# Side-chain replacements in a nanobody against a phage head-tail adapter protein

The starting design was a nanobody modelled against the strands and an adjoining loop of a phage head-tail adapter protein.

Target sequence: MIAGRMKYKLALLMPSTIENDFGEAKTTYEQTRIVNAERVKNNGRRSEEVGEHFPDYNAEFNIRDAHPVDENWRVQQLGGHLYTVTNIIPNIDKGMKTLICERVNE

Starting design: EVQLVESGGGLVQPGGSLTLSCAASGFSFRTALMAWYRQAPGKKRELVAAIISIGDAGYMDSVKGRFTISRDNAKNSVYLQMNSLRAEDTAVYYCARQLLETTGKASWGQGTLVTVSS

Structure prediction before any mutation:
Amino acid sequence: MIAGRMKYKLALLMPSTIENDFGEAKTTYEQTRIVNAERVKNNGRRSEEVGEHFPDYNAEFNIRDAHPVDENWRVQQLGGHLYTVTNIIPNIDKGMKTLICERVNE
Amino acid sequence: EVQLVESGGGLVQPGGSLTLSCAASGFSFRTALMAWYRQAPGKKRELVAAIISIGDAGYMDSVKGRFTISRDNAKNSVYLQMNSLRAEDTAVYYCARQLLETTGKASWGQGTLVTVSS
């Protein structure tokens, strides 16, 4: 286990869907815990107009497998951006999983 | 209007202690992710510690074991207890509300200066 490489902190945010008085579904996110993470290198692929710095639209985080998280959860990298988890790749042999994430803009 | 007011900064000797406070208003404090950041001269602002709504906290390695973040939801306040202070802890410390789902930007306080010097 390479615990010393987990330099990042993520707040794991569980989605909860509520319906307002007009029948519209609304997603809120509940904070569940702060976990250690390793950030895997994953650069943005988006092309921008001349002069704009490439934003970081994607990130991959390795976390311990035991932490509850699923697709469509959000993760807040502390000191960084807010992301939505789009896929999770298990690494059972190491007791880890990789969160494949897209940045929430704005 | 979101307001964050930091206090408790000052001059302290190495090895000393300080408690920073942040009084918050204008948003639902009970549900907010709160954080302390700091900015030393010539450096970019960096995270120090964060605390989620239910009290779980995270610390950057440089302060873990020396600093404790806490919150008091009844007083809409977040605190940073700083022990075993070192010269490298000298910075302006900012309280922040971390945005999780809206286009509203993070709100920052005015900052409180902590100077660790003999």

Numbering is sequential along each chain and follows no antibody scheme. Residues belong to the binder unless marked as the target's.

T31 in CDR1 and S53 in CDR2 made backbone hydrogen bonds to target Q31. I52 lay along target Q31 to I34, and D56 bonded to the backbone of target I34. Framework L47 rested on target loop residues L78 and G79. In CDR3, Q98 met target Q76, while L100 covered target L13, Q31 and Q76. All structures and binding effects described here were computed, and none was measured.

## Round 1: Y to W at position 59, E to L at 101, T to Y at 103

Y59 had grazed target K9, E101 had skirted target T28, Y29 and R74, and T103 had rested on target E106. Predicted binding was greatly reduced. The variant could not be placed reliably, so its contacts offered no explanation.

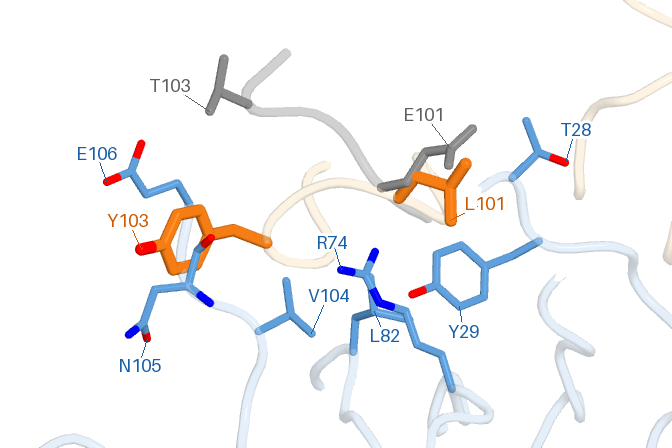
T to Y at 103 and E to L at 101, overlaid on the earlier pose, with old side chains gray, new ones orange and target residues, including Y29, R74 and E106, blue. Here and below, any dashes link polar atoms that lie close in one sampled model; a bond that most other predictions lack is treated as absent in the text.

## Round 2: A to Q at position 50, A to V at 57, E to A at 101

A50 had sat against target L78, while A57 had brushed target I34 and E101 target T28, Y29 and R74. These replacements were predicted to impair binding severely, leaving no dependable arrangement. Glutamine may have crowded the target loop, but it was not tested alone.

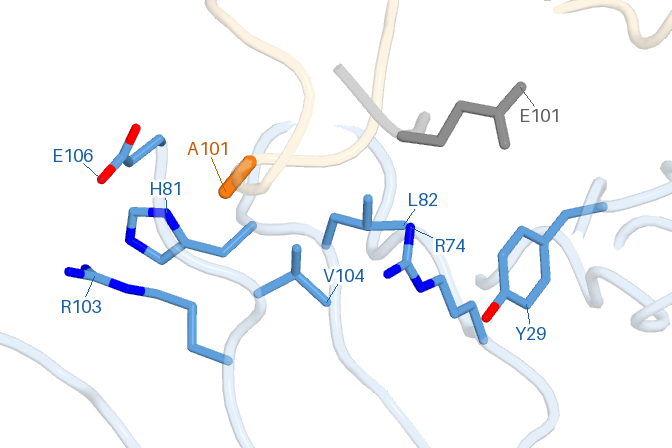
E to A at 101, overlaid on the earlier pose near target Y29, R74 and L82.

## Round 3: A to T at position 57

A57, in CDR2, had made only glancing contact with target I34. Predicted binding was improved, and this became the best design so far.

T57 was just as marginal at the interface, but contacts shifted elsewhere. L33 reached target L78, I54 met target T32, and Y37 hydrogen-bonded to the backbone of target G79. Meanwhile L47 left target G79, A50 left target L78, and T103 left target E106. Threonine, which suits extended backbones, may have acted indirectly by adjusting how the nanobody sat.

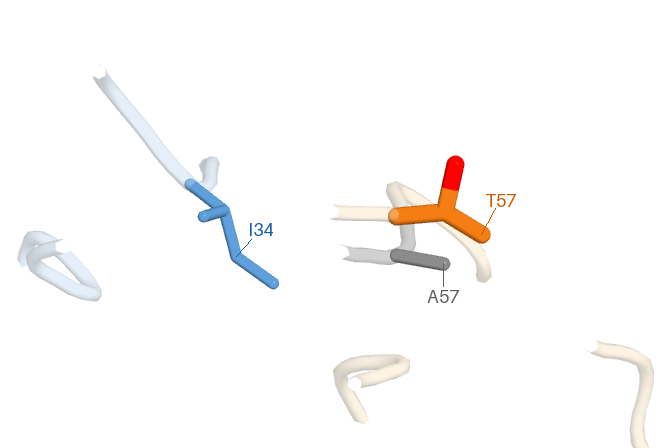
A to T at 57, beside target I34.

## Round 4: L to G at position 33, I to L at 54, Q to H at 98

L33 had contacted target L78, I54 target T32, and Q98 target Q76. A large loss of binding was predicted, with no reliable placement. Removing the leucine side chain plausibly cost nonpolar contact, although the other replacements could also have contributed.

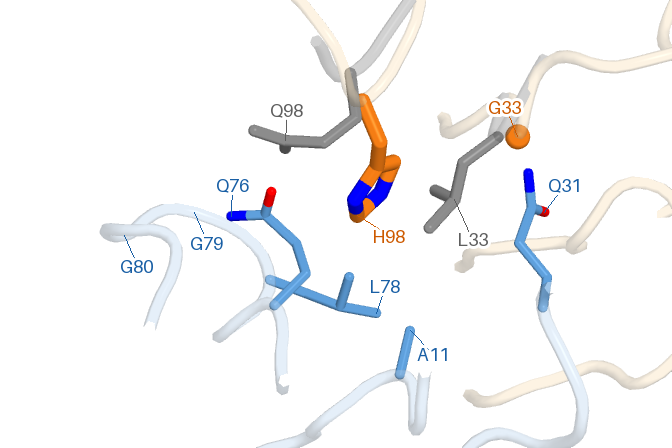
Q to H at 98 and L to G at 33, overlaid on the earlier pose near target Q76 and L78.

## Round 5: G to M at position 58, T to W at 102, G to T at 104

G58 had bordered target I34, T102 had leaned on target E106, and G104 had skimmed target Q76 and G80. The combination was predicted to destabilize the complex strongly. Each replacement added bulk, but the modelled geometry was too uncertain to locate any clash.

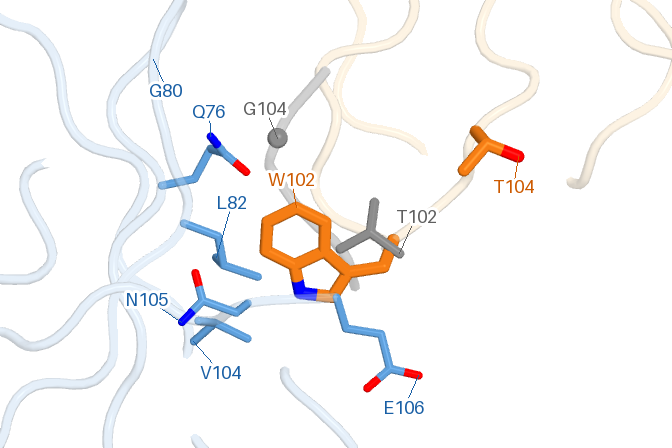
T to W at 102 and G to T at 104, overlaid on the earlier pose near target Q76, G80 and E106.

## Round 6: A to G at position 32, I to P at 52, G to A at 104

I52 had spanned target Q31 to I34, with A32 just reaching target Q31 and G104 target Q76 and G80. Predicted binding fell sharply, and no trustworthy complex emerged. Proline, which lacks a backbone hydrogen-bond donor, may have distorted CDR2.

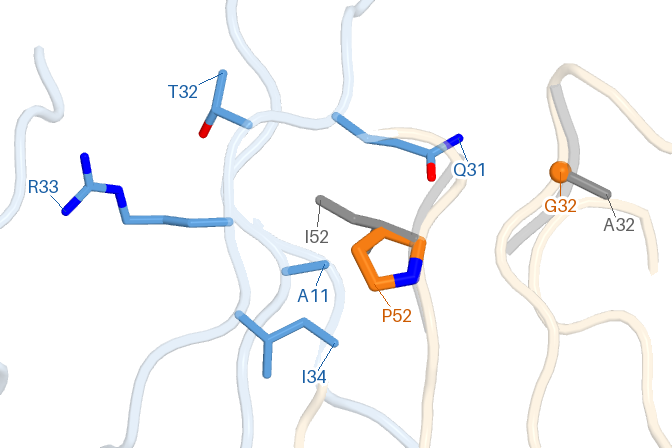
I to P at 52 and A to G at 32, overlaid on the earlier pose near target Q31 to I34.

## Round 7: I to V at position 52, Y to R at 59, G to A at 104

I52 had covered target Q31 to I34, Y59 had made a backbone hydrogen bond to target K9, and G104 had grazed target Q76 and G80. Predicted binding was greatly reduced, and the placement was unresolved. Repulsion between arginine and target K9 was one possible cause.

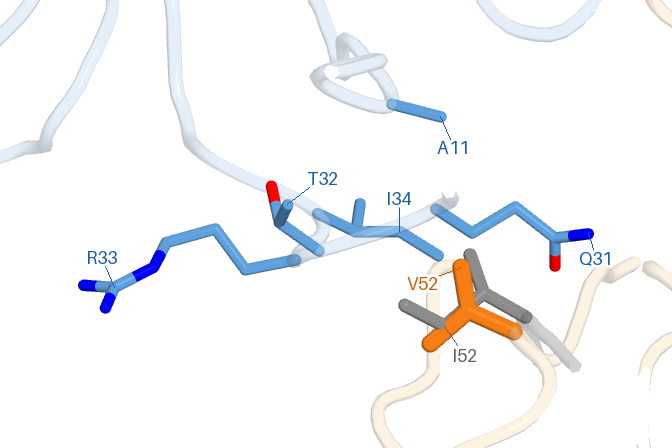
I to V at 52, with target A11 and Q31 to I34.

## Round 8: I to R at position 52, I to T at 54, T to Y at 102

I52 had lain along target Q31 to I34, I54 against target T32, and T102 against target E106. The set was predicted to impair binding heavily and gave no credible arrangement. A long, charged arginine may have fitted poorly beside nonpolar target I34.

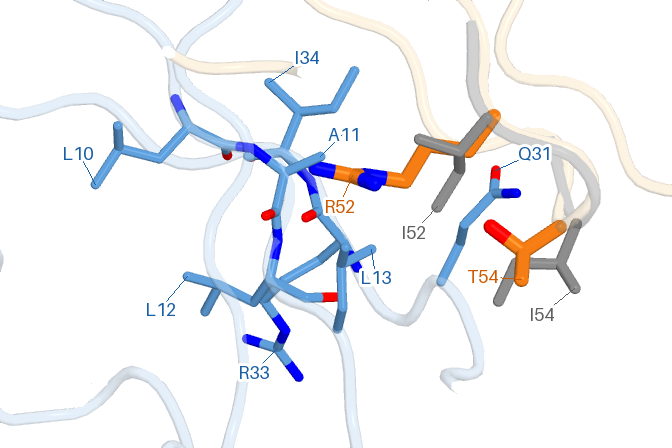
I to R at 52 and I to T at 54, overlaid on the earlier pose near target A11, R33 and I34.

## Round 9: T to S at position 57, Y to G at 59, G to A at 104

T57 had brushed target I34, Y59 had bonded to target K9, and G104 had bordered target Q76 and G80. Predicted binding was reduced. S57 kept the light contact and G59 the backbone bond, whereas A104 had no consistent partner. These small differences explained little, although smaller side chains may have loosened CDR2.

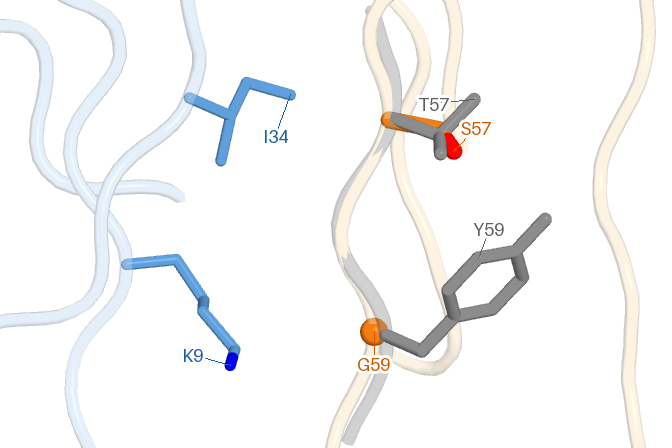
Y to G at 59 and T to S at 57, with target K9 and I34.

## Round 10: I to T at position 52, Q to L at 98, T to E at 102

I52 had contacted target Q31 to I34, Q98 target Q76, and T102 target E106. Together the replacements were predicted to destabilize the complex.

T52 retained only target Q31 and I34, L98 hardly reached target Q76, and E102 had no stable contact. L33 moved from target L78 to target Q31, Y59 lost its bond to target K9, and L100 left target Q76. A looser hold on target Q76, or repulsion between E102 and target E106, could have been responsible.

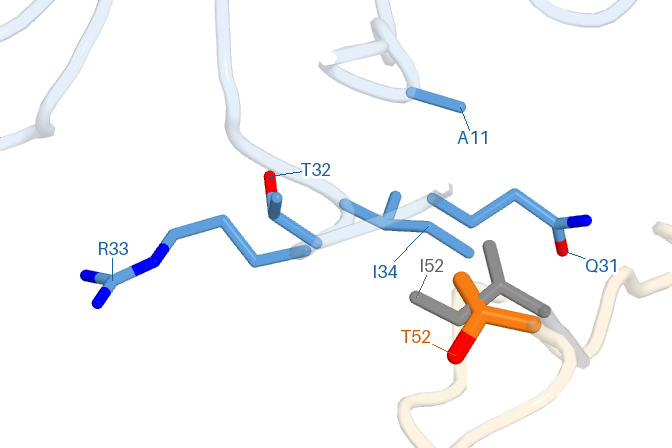
I to T at 52, with target Q31 to I34.

## Round 11: I to M at position 52, I to L at 54, E to D at 101

I52 had spanned target Q31 to I34, I54 had met target T32, and E101 had grazed target L82. The result was reduced predicted binding. M52 kept the same stretch and added target A11, L54 disengaged, and D101 still grazed target L82. Methionine's wider reach apparently did not offset losses elsewhere or its own flexibility.

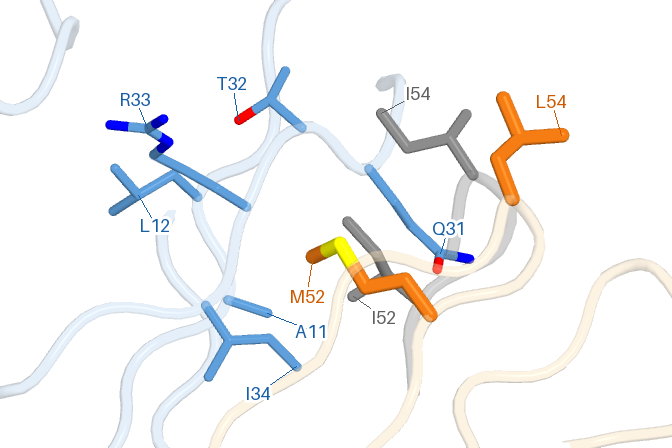
I to M at 52 and I to L at 54, with target A11 and Q31 to I34.

## Round 12: S to Q at position 53, T to F at 57, T to K at 102

S53 had made a backbone bond to target Q31, T57 had skimmed target I34, and T102 had rested on target E106. Predicted binding dropped steeply. Lysine could in principle pair with that glutamate, but no reliable complex was obtained, and the cause of the drop remained unclear.

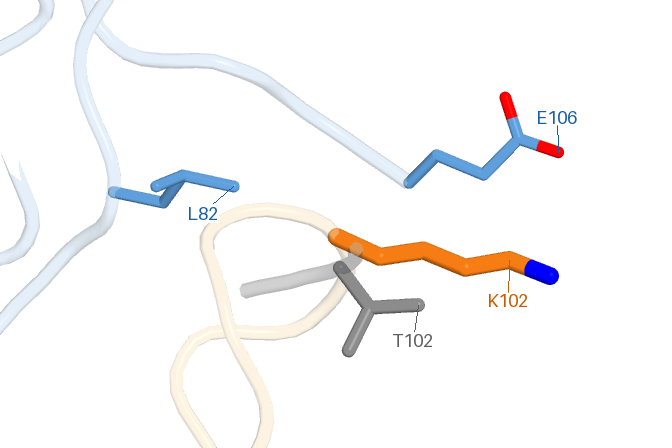
T to K at 102, overlaid on the earlier pose near target L82 and E106.

## Round 13: I to L at position 52, L to I at 100, T to V at 102

I52 had covered target Q31 to I34, L100 target L13, Q31 and Q76, and T102 target E106. These replacements were predicted to improve binding, and all were carried forward with T57.

L52 contacted target Q31, R33 and I34, I100 kept target L13 and Q31, and V102 stayed on target E106. No new partner explained the gain. Because side-chain sizes hardly changed, a better fit of shape was plausible, but no single replacement could be credited.

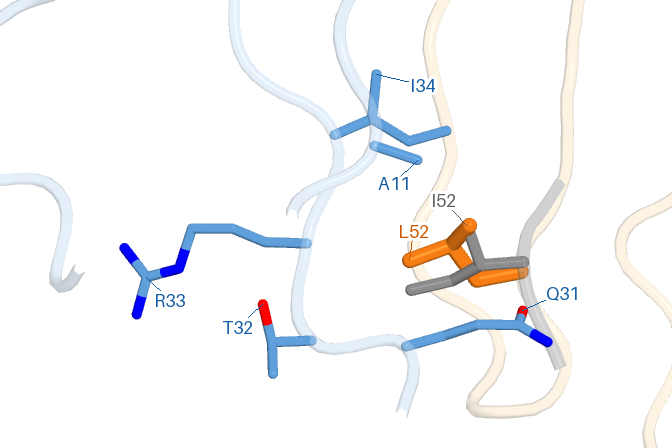
I to L at 52, with target Q31 to I34.

## Round 14: A to Y at position 32, G to T at 58, V to Q at 102

A32 had lightly touched target Q31 and G58 target I34, while V102 had leaned on target E106. Predicted binding was much reduced. T58 hydrogen-bonded to target K9 and lay against target K9 and I34, but Y32 found no lasting partner and Q102 only brushed target L82. The new contacts may have been outweighed by tyrosine's bulk or the loss at position 102.

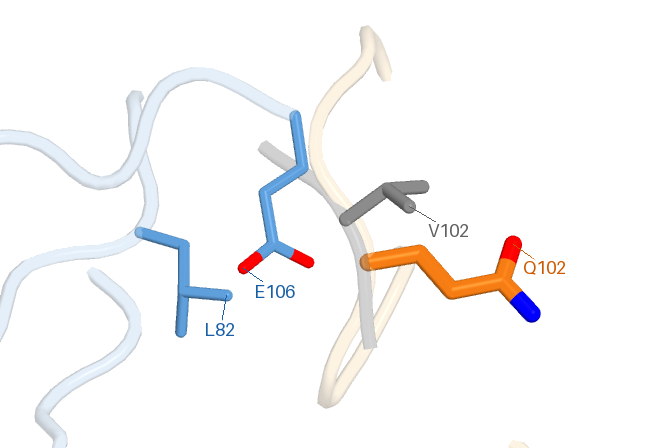
V to Q at 102, with target L82 and E106.

## Round 15: I to T at position 100

I100, in CDR3, had rested against target L13 and Q31. This replacement was predicted to impair binding. T100 kept target L13 but lost target Q31, suggesting that the shorter, more polar side chain covered this patch less well.

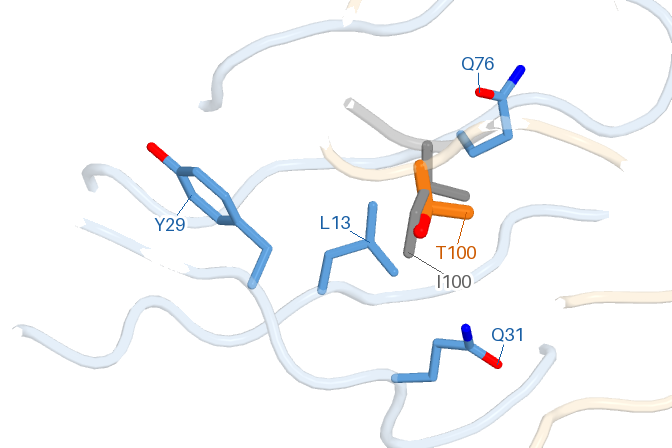
I to T at 100, with target L13, Y29, Q31 and Q76.

## Round 16: I to W at position 100

The same isoleucine, on target L13 and Q31, was exchanged for tryptophan. Strong destabilization of the complex was predicted. W100 left both partners and lay against target L82, probably because its rings were too large for the original site.

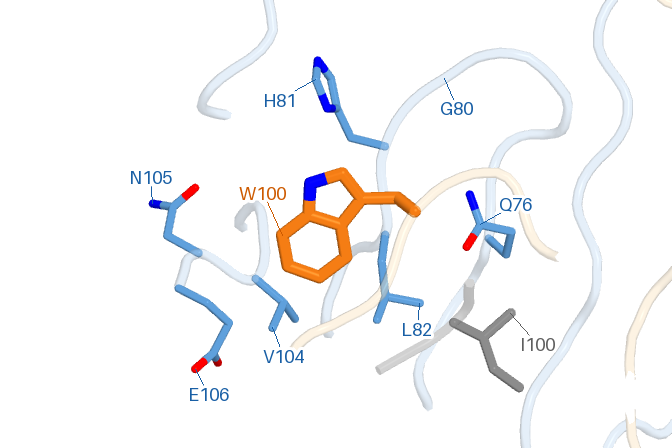
I to W at 100, with the old binder overlaid on the new pose near target Q76, L82 and E106.

## Round 17: Q to Y at position 98, L to D at 99, I to T at 100

Q98 had pressed against target Q76, L99 had only grazed it, and I100 had contacted target L13 and Q31. Predicted binding was improved, making this the best design so far.

Y98 spanned target Q76 and L78 and hydrogen-bonded to the backbone of target G79. D99 remained marginal, and T100 met target L13 and Q76. E101 gained contact with target T28 and a bond to the backbone of target Y29, while G104 gained a backbone bond to target Q76.

Tyrosine offers a broad ring and a hydroxyl, which plausibly suited a loop presenting both leucine and exposed backbone, although its effect was not isolated. T100 had been unfavorable alone, so its new neighbors either outweighed that cost or changed its fit.

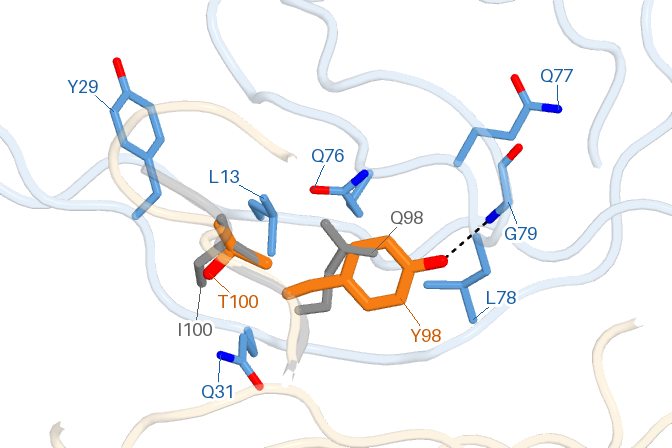
I to T at 100 and Q to Y at 98, with target L13, Q76, L78 and G79.

## Round 18: L to T at position 52

In the best design so far, L52 had lain along target Q31 to I34. Predicted binding was essentially unchanged, and leucine was retained. T52 contacted only target Q31 and I34, and Y37 no longer rested against target G79, but L33 gained target A11 and Q76. These shifts may have balanced out, which suggested that threonine here was not the main liability in round 10.

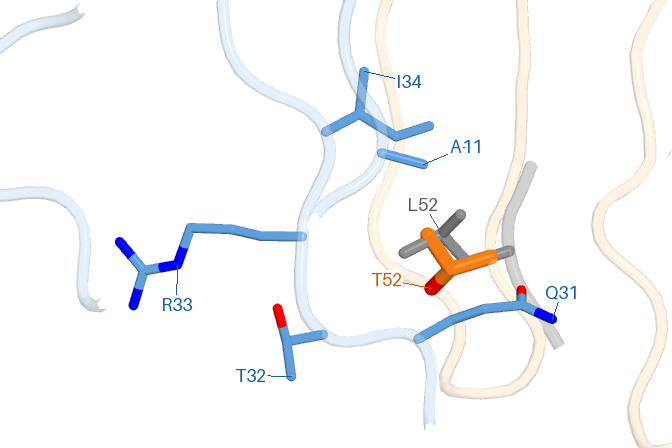
L to T at 52, with target A11 and Q31 to I34.

## Round 19: S to R at position 53, I to L at 54, G to V at 104

S53 had bonded to target Q31 through backbone and side chain, I54 had met target T32, and G104 had made a backbone bond to target Q76. The set was predicted to impair binding severely.

R53 formed a salt bridge with target E30 and stayed against target Q31, keeping only the backbone bond. L54 disengaged, and V104 traded the bond to target Q76 for contact with target L82. D56 also left target R33, and T100 left target Q76. The salt bridge apparently could not compensate for disruption across both loops.

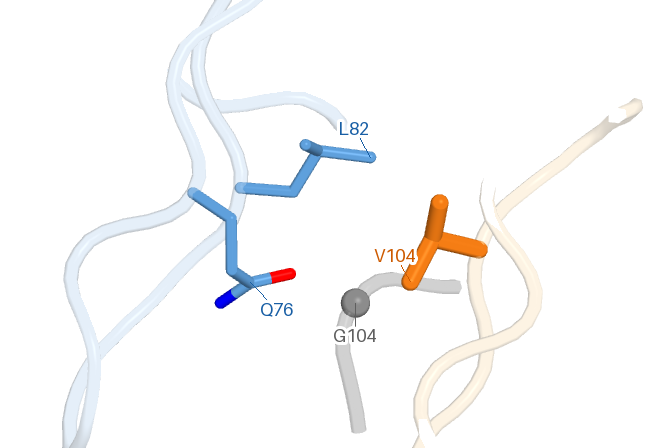
G to V at 104, with target Q76 and L82.

## The design carrying T57, L52, V102, Y98, D99 and T100

The round 17 variant, which built on rounds 3 and 13, ranked highest overall. Its predicted binding was greatly improved over the start, and its interface was modelled with confidence.

Final design: EVQLVESGGGLVQPGGSLTLSCAASGFSFRTALMAWYRQAPGKKRELVAAILSIGDTGYMDSVKGRFTISRDNAKNSVYLQMNSLRAEDTAVYYCARYDTEVTGKASWGQGTLVTVSS

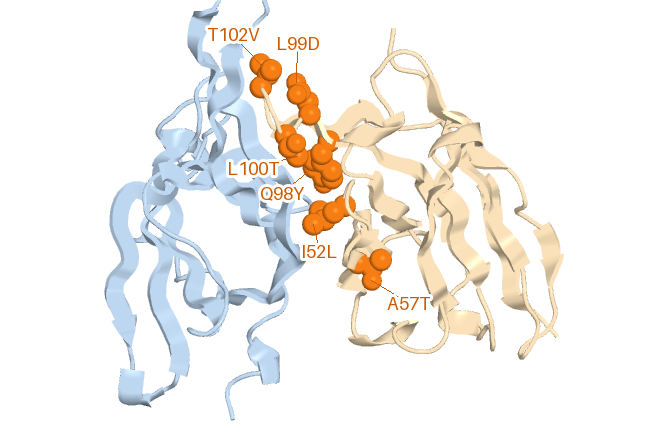
The whole final complex, with the target pale blue, the binder pale orange and side chains that differ from the start as orange spheres.

The predictions favored a binder that held both the target's Q31 to I34 strand and its Q76 to G79 segment. Along the strand, they favored hydrogen bonds from T31, S53 and D56, isoleucine at 54, and a moderately sized, uncharged residue at 52, where leucine and threonine performed alike. Threonine was preferred to alanine at 57, despite little direct contact.

At the other segment, the favored design surrounded target L78 with L33, L47 and Y98, while Y37 and Y98 bonded to the backbone of target G79. Position 100 called for a compact side chain against target L13: isoleucine was preferred in a direct comparison, but threonine served alongside Y98 and D99. Hydrogen bonds from Y59, E101 and G104 completed the interface.

The predictions argued most directly against tryptophan at 100. They also disfavored every variant with proline or arginine at 52, or with a replacement of S53, I54, G58, Y59 or G104, although those changes were only seen in combination.